Client: The target is the MerR regulatory protein from Actinomycetes, possibly one domain of it. The binder is an 80-residue minibinder.
Target sequence: MGEGTGEVGGRTMQIGEVAERVGLSLRSIRHYDDVGLVPPSARSEGGFRLYTEDDVERLRRVKHIVPLGFSLEETSRMLELLESGAVGDDPAVLDGFLERARRGRETLARKLAQADELLAELEGLAH
Starting design: SEEEKKEILKEYKELVRNFNKAQGILRKAKQKYIKENKKKVEKAFEFGEPPPPLEEFYKIEEKMEKEFQKAEKKLLKRLA

Folding the sequences together gives this model.
């Protein structure tokens, strides 16, 4: 009860407001709809995308996951696990996602350090 | 007058119909690309960007929406 049939459990937003609240580009939000990752909960009579608060939360999670290098399939599975509350029911799956996220973070940290070294070298040349 | 309001409403309904038709064509083109290029789309996702053909479709979609909203606003001003 209430699942899927209670789509009007709160106000809806069009893509412009969603982009402002989440900090994603309109292009990214449209893309996530088209690939089936975060489709809008409804469409207006004119065909414009309508998003709920739950949709916005899913987009916020995607914004955090994608920079860590997760695939589309991995991102979809992570969202399903987080929404269902089943993360604790399969510790091996959670451990796998945690390790994956830690590696992504380490890669970003290394790239930042490399960028810092290049900047220092260039600043030295600029006198 | 009531005659002017009926004419404006007719124009509005036609504007909405044409926009919905164009949106449908664009949606079918995007889905065809995604189905035919599934691996490329999936790989590009890992880099956080859609493939260039989808980027162009999204620019077109945004332009179409802005043009519709502008035309809609002009029609509504004629009712004032």
């Amino acid at each position: 009860m209430g699942e899927g049939t209670g789509e009007v459990g709160g106000r809806t937003m069009q893509i412009g407001e969603v982009a402002e609240r989440v900090g994603l580009s309109l292009r990214s939000i449209r893309h996530y709809d088209d690939v089936g990752l975060v489709p809008p909960s409804a469409r207006s009579e004119g065909g414009f995308r309508l998003y709920t608060e739950d949709d916005v939360e899913r987009l916020r999670r995607v914004k955090h996951i994608v920079p860590l290098g997760f695939s589309l399939e991995e991102t979809s599975r992570m969202l399903e696990l987080l929404e269902s509350g089943a993360v604790g029911d399969d510790p091996a799956v959670l451990d796998g996602f945690l390790e994956r996220a830690r590696r992504g973070r380490e890669t970003l940290a290394r790239k930042l350090a490399q960028a810092d070294e290049l900047l220092a070298e260039l600043e030295g040349l600029a006198h | 007058s009531e005659e002017e309001k009926k004419e404006i409403l007719k124009e509005y309904k036609e504007l909405v119909r044409n926009f919905n038709k164009a949106q449908g064509i664009l949606r079918k083109a995007k889905q065809k690309y995604i189905k035919e290029n599934k691996k490329k789309v999936e790989k590009a996702f890992e880099f956080g960007e859609p493939p260039p053909p989808l980027e162009e479709f999204y620019k077109i979609e945004e332009k179409m929406e802005k043009e519709f909203q502008k035309a809609e606003k002009k029609l509504l001003k004629r009712l004032a």
How does the starting design sit?

Consultant: Every structure and every binding outcome we discuss is computed by a model; none is measured. MerR-family proteins are DNA-binding regulators of transcription.

The binder is modelled as three helices, all touching the target. In helix 1, binder F19 lies against target F48, K30 forms a salt bridge with target D34, and Q31 hydrogen-bonds to the backbone of D34. I34 also rests on D34. In helix 2, binder F45 sits among target Y32, L37, V66, S71, L72 and T75, with E46 beside S71. P50, in the loop that follows, contacts target R27 and H31.

Helix 3 carries much of the charge. Binder E55 pairs with target R27, E61 with R30 and R49, and E65 with R30. Y58 hydrogen-bonds to target H31 and D34, while F68 and Q69 lie against F48. This is the first working design.

Client: Take E42->Q in helix 2. What does removing that charge do?

Consultant: It is computed to be neutral, so the working design stays as it is. Neither E42 nor Q42 has a lasting contact with the target. With no partner for the charge, losing it probably costs little.

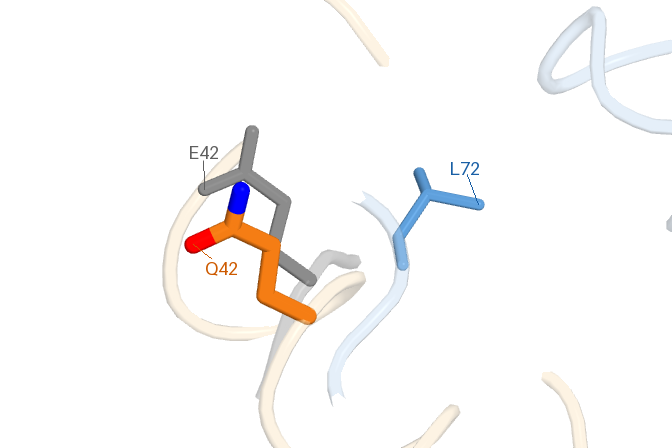
Close-up of E42->Q near target L72, with the old side chain gray, the new one orange and the target's residue blue. Each close-up shows one of several predicted models, with close polar atoms joined by dashes; a bond that most other predictions lack is treated as absent in the text.

Client: What about two helix 3 mutations together, E62->F and E65->Y?

Consultant: This candidate is predicted to bind much more weakly, and the working design is kept. In it, E62 only grazes target L26 and R30, while E65 pairs with R30 and touches F48. The model finds no dependable placement for the candidate, so the new contacts can't be read. One likely factor is that Y65 has no negative charge to offer R30, but the pair doesn't show which mutation matters more.

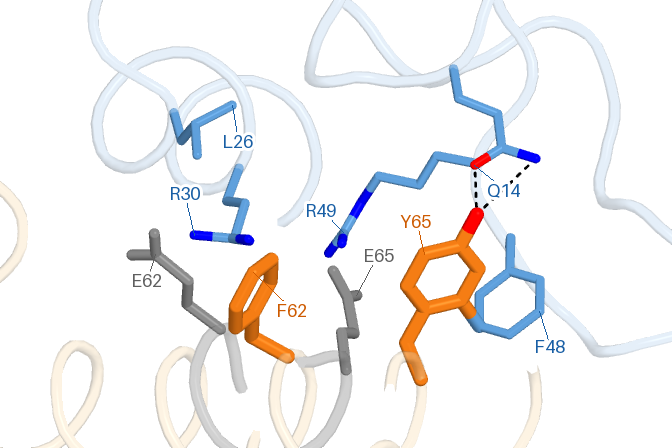
Close-up of E62->F and E65->Y, with target Q14, L26, R30, F48 and R49.

Client: Next, F45->Y in helix 2 with E61->W in helix 3.

Consultant: The pair is computed to be strongly unfavorable and isn't carried forward. F45 is the binder's most connected side chain, surrounded mainly by nonpolar target residues, and E61 bridges to target R30 and R49. The candidate's pose is too uncertain to show what replaces those contacts. Tryptophan can't supply E61's negative charge, which may be part of the loss, though the two effects can't be separated.

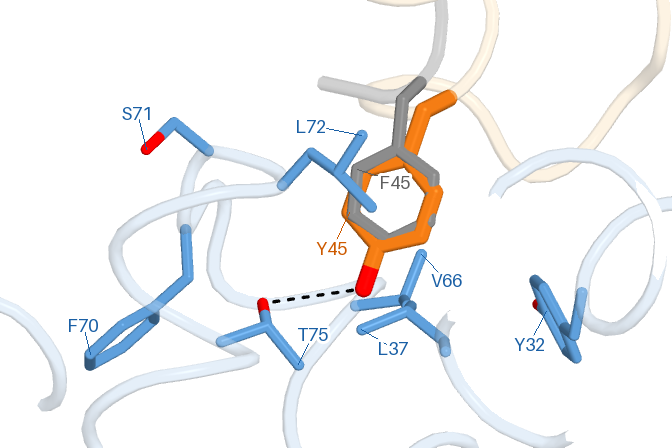
Close-up of F45->Y, with target Y32, L37, V66, F70, S71, L72 and T75.

Client: Now four at once: F19->L, K30->F and Q31->D in helix 1, and L54->F in helix 3.

Consultant: Much weaker binding is predicted, so all four are dropped. Before the change, F19 meets target F48, K30 and Q31 both engage target D34, and L54 just reaches H31. No trustworthy arrangement emerges afterwards. A plausible reason is charge: K30->F removes the positive partner of D34, and Q31->D places a negative side chain near it. The other two mutations may contribute as well.

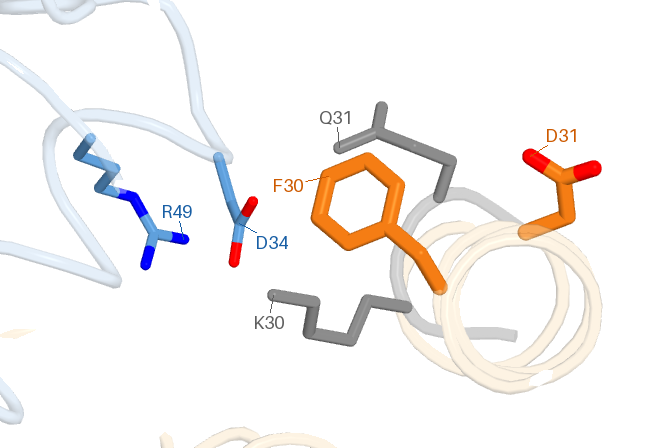
Close-up of K30->F and Q31->D, laid onto the earlier design's pose, with target D34 and R49.

Client: Another four: F19->D, E46->D, L54->F and F68->M.

Consultant: This candidate is predicted to bind more weakly, though the drop is smaller than for the previous set. The working design doesn't change. Here the pose can be read. F19 gives up its contact with target F48, and D19 only skims G46. D46 has a lighter touch on S71 than E46 has, and also grazes F70. F54 gains contact with D34, and M68 still rests on F48. Swapping an aromatic ring for a small charged group beside F48 is a likely cost, but the set doesn't isolate it.

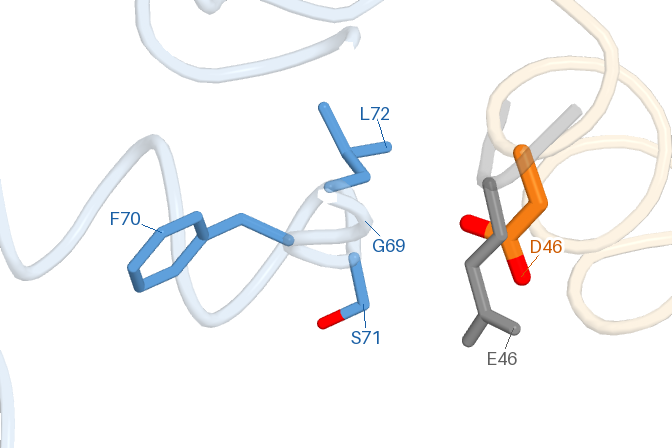
Close-up of E46->D, with target G69, F70, S71 and L72.

Client: And F19->K, F45->E, E61->A and E62->M?

Consultant: Computed to be highly unfavorable, and none is kept. The working design has F19 on target F48, F45 among its mostly nonpolar neighbors, E61 paired with R30 and R49, and E62 at the edge of L26 and R30. The model can't settle where the candidate sits. A charged glutamate at 45 probably suits those nonpolar surroundings poorly, but three other mutations come with it.

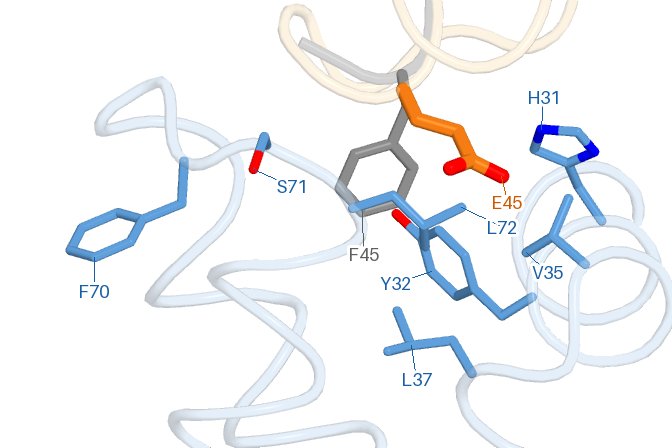
Close-up of F45->E, laid onto the earlier design's pose, with target H31, Y32, V35, L37, F70, S71 and L72.

Client: Back to positions 62 and 65, this time with E62->T and E65->I.

Consultant: Again the prediction is much weaker binding, and the working design stands. E65 loses its salt bridge with target R30, since isoleucine has no charge, and that may explain part of the drop. E62 has only a marginal contact to lose. The candidate's own contacts are unresolved, so the share owed to each mutation is unknown.

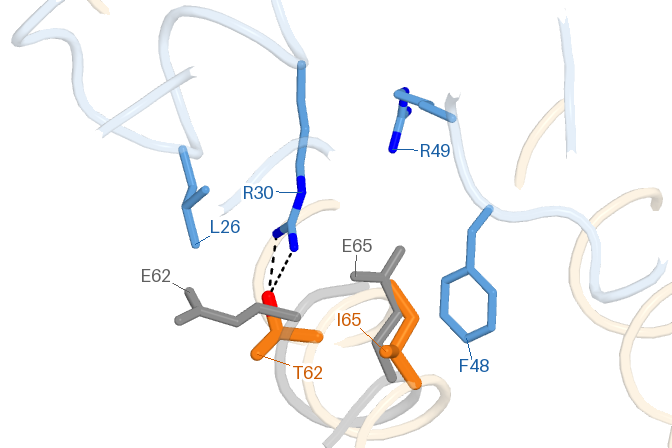
Close-up of E62->T and E65->I, with target L26, R30, F48 and R49.

Client: What if V41->A, F45->E, E62->D and E65->R are combined?

Consultant: The combination is predicted to bind far more weakly and is set aside. V41 has a faint contact with target H31 and V35, and E62 a faint one with L26 and R30; F45 and E65 are much better connected. The modelled complex is again unreliable. E65->R turns an attraction to R30 into a likely repulsion, which is one possible cause among four mutations.

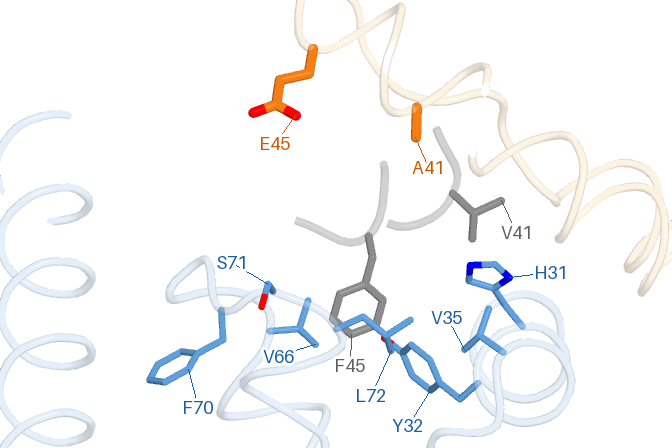
Close-up of V41->A and F45->E, laid onto the earlier design's pose, with target H31, Y32, V35, V66, F70, S71 and L72.

Client: Then V41->A, L54->V, E62->I and F68->Y.

Consultant: This one is also computed to be strongly unfavorable, so nothing is carried forward. Three of the four positions make only slight contacts: V41 with target H31 and V35, L54 with H31, and E62 with L26 and R30. F68 has a firmer one, with F48. Those contacts don't explain so large a loss, and the candidate's uncertain pose offers no further clue.

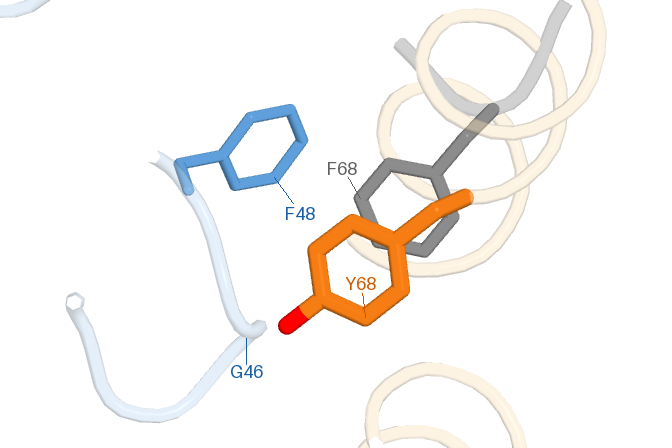
Close-up of F68->Y, with target G46 and F48.

Client: How does Y12->R in helix 1 with E46->R in helix 2 fare?

Consultant: The pair is predicted to bind more tightly and becomes the working design. Y12 has no lasting target contact, whereas R12 forms a salt bridge with target E45. R46 is less obviously helpful: E46's contact with S71 goes, and the arginine sits near the like-charged R100. Nearby, binder E42 now touches S71 and hydrogen-bonds to the backbone of L72, and V16 meets E45. The new opposite-charge pairing at R12 is a reasonable explanation, but the mutations aren't tested apart.

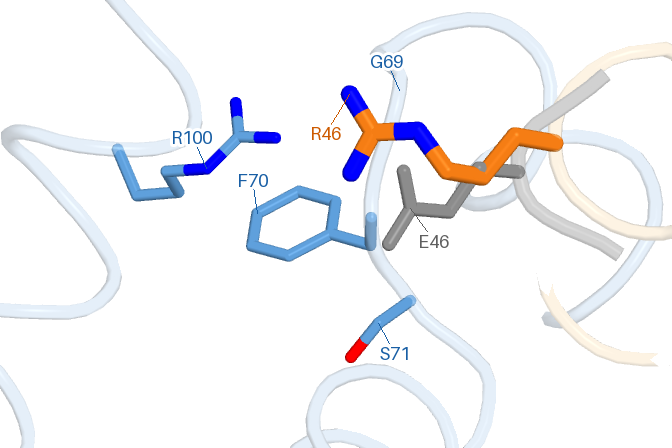
Close-up of E46->R, with target G69, F70, S71 and R100.

Client: With R12 and R46 in place, what does N20->K in helix 1 do?

Consultant: Tighter binding is predicted, and K20 joins the working design. As a single mutation, it can be credited directly. N20 already hydrogen-bonds to the backbone of target E45; K20 keeps that bond and also rests on G46. Binder Q23 gains a hydrogen bond to the backbone of G47, while V16 loses E45 and F19 loses a contact with G46. Lysine's longer side chain probably helps it reach both residues.

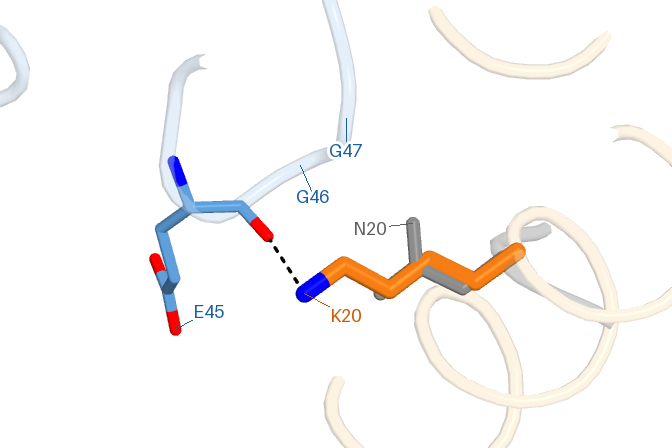
Close-up of N20->K, with target E45, G46 and G47.

Client: Now A44->Y, P50->E, E55->K and Q69->L together.

Consultant: The set is computed to be favorable, and all four mutations are carried forward. Position 44 has no lasting target contact before or after. E50 keeps proline's contacts with target R27 and H31 and adds a salt bridge to R27. K55 gives up the bridge that E55 makes to that same arginine and brings a like charge close to it. L69 stays against F48, and Y58 loses some contact with D34. The bridge to R27 has in effect moved from 55 to 50, which may matter, but the gain belongs to the group.

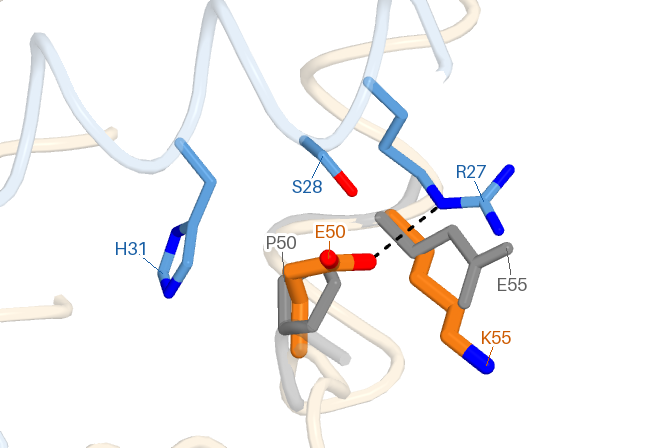
Close-up of P50->E and E55->K, with target R27, S28 and H31.

Client: On this working design, try E42->M and L69->Y.

Consultant: Binding is predicted to be much weaker, and both mutations are rejected. M42 touches target V35, L72 and E73, but E42's side-chain hydrogen bond to the backbone of L72 is gone; a backbone-to-backbone bond with L72 appears instead. R46 loses its contacts with G69 and S71, and F45 loses T75. Y69 still meets F48 and bonds to Q14. Methionine can't replace glutamate's polar interaction, which may contribute, yet with several contacts gained elsewhere, the picture doesn't fully account for so large a drop.

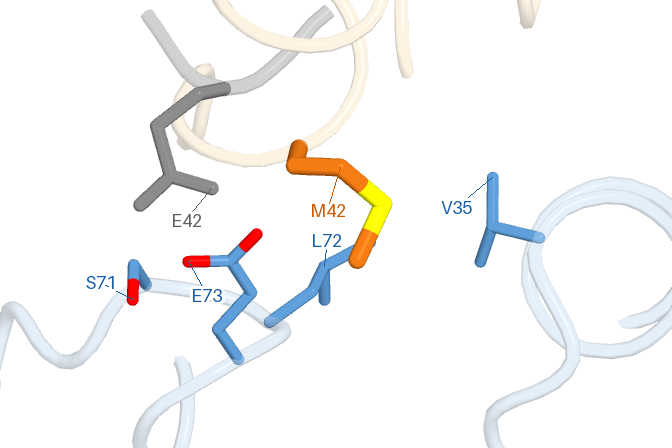
Close-up of E42->M, with target V35, S71, L72 and E73.

Client: What about the two chain ends, S1->G and A80->Q?

Consultant: No real change is predicted, so the working design keeps S1 and A80. Neither end has a lasting target contact in either version, which probably explains the indifference.

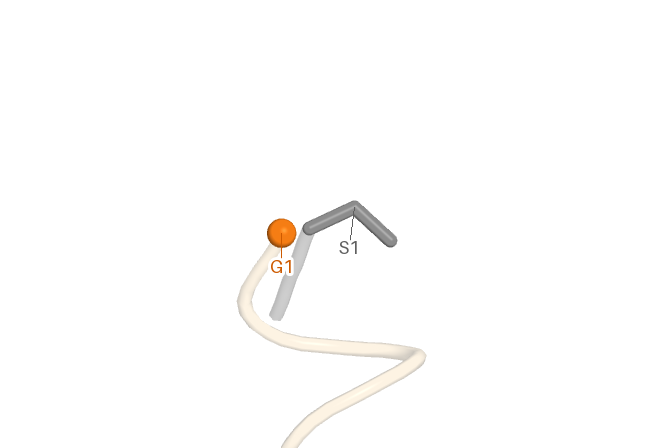
Close-up of S1->G, with no target residue close enough to be drawn.

Client: And K40->L in helix 2?

Consultant: It is computed to be neutral as well, and K40 remains. Neither lysine nor leucine makes a lasting contact here, so the swap likely has little to act on at the interface.

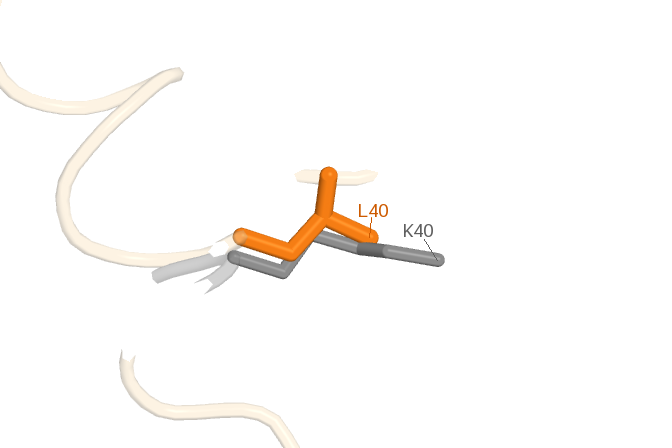
Close-up of K40->L, with no target residue close enough to be drawn.

Client: Consider L54->R, Y58->H, E61->N and L69->K, all in helix 3.

Consultant: The candidate is predicted to bind much more weakly and is discarded. Y58 contacts target R27, R30 and H31 and hydrogen-bonds to H31 and D34; E61 bridges R30 and R49; L69 covers F48; L54 barely reaches H31. No credible new pose shows what survives. Asparagine lacks the charge E61 offers the two arginines, a likely contributor, though not an isolated one.

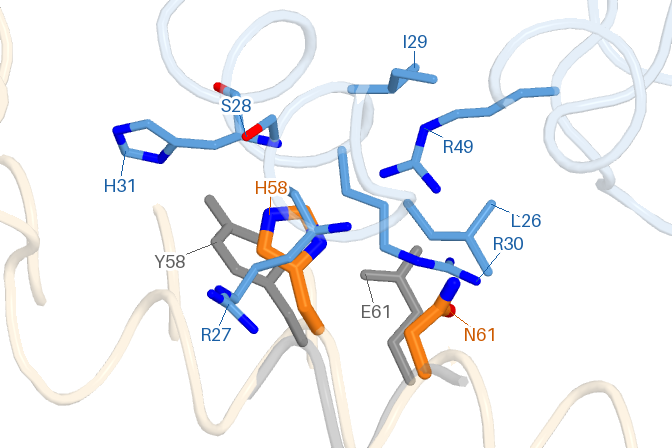
Close-up of Y58->H and E61->N, laid onto the earlier design's pose, with target L26, R27, S28, I29, R30, H31 and R49.

Client: Which design is best overall, and what does this target want from a binder?

Consultant: The best is the working design carrying Y12->R, N20->K, A44->Y, E46->R, P50->E, E55->K and Q69->L. It is predicted to bind much more tightly than the starting design.
Final design: SEEEKKEILKERKELVRNFKKAQGILRKAKQKYIKENKKKVEKYFRFGEEPPPLKEFYKIEEKMEKEFLKAEKKLLKRLA

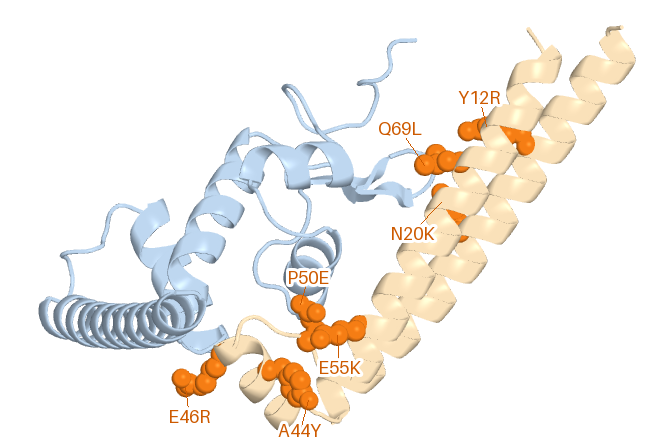
The whole final complex, with the target pale blue, the binder pale orange and the side chains that differ from the start shown as orange spheres.

The predictions favor matching charge to each patch. Target R27, R30 and R49 call for acidic side chains, supplied by binder E50, E61 and E65. Every replacement tried at 61 or 65 lacks the negative charge and falls in a much weaker candidate, though always alongside other mutations. Target D34 and E45 suit basic partners, here K30 and R12.

They also favor phenylalanine at 45, among mostly nonpolar target residues; tyrosine and glutamate appear there only in much weaker candidates. Around target F48, keep F19 and F68, with leucine at 69. Polar side chains do useful work where they reach the target's backbone, as K20, Q23, Q31 and E42 do. K20 is the clearest lesson, because it is tested alone.

Avoid stripping charge from paired positions, placing like charges face to face without compensation, and changing several contact residues at once. Be wary at 62 too: its contact is slight, yet every candidate that alters it is predicted to be much weaker, for reasons the contacts leave open. Mutations far from the target, as at 40 or the chain ends, are expected to change little.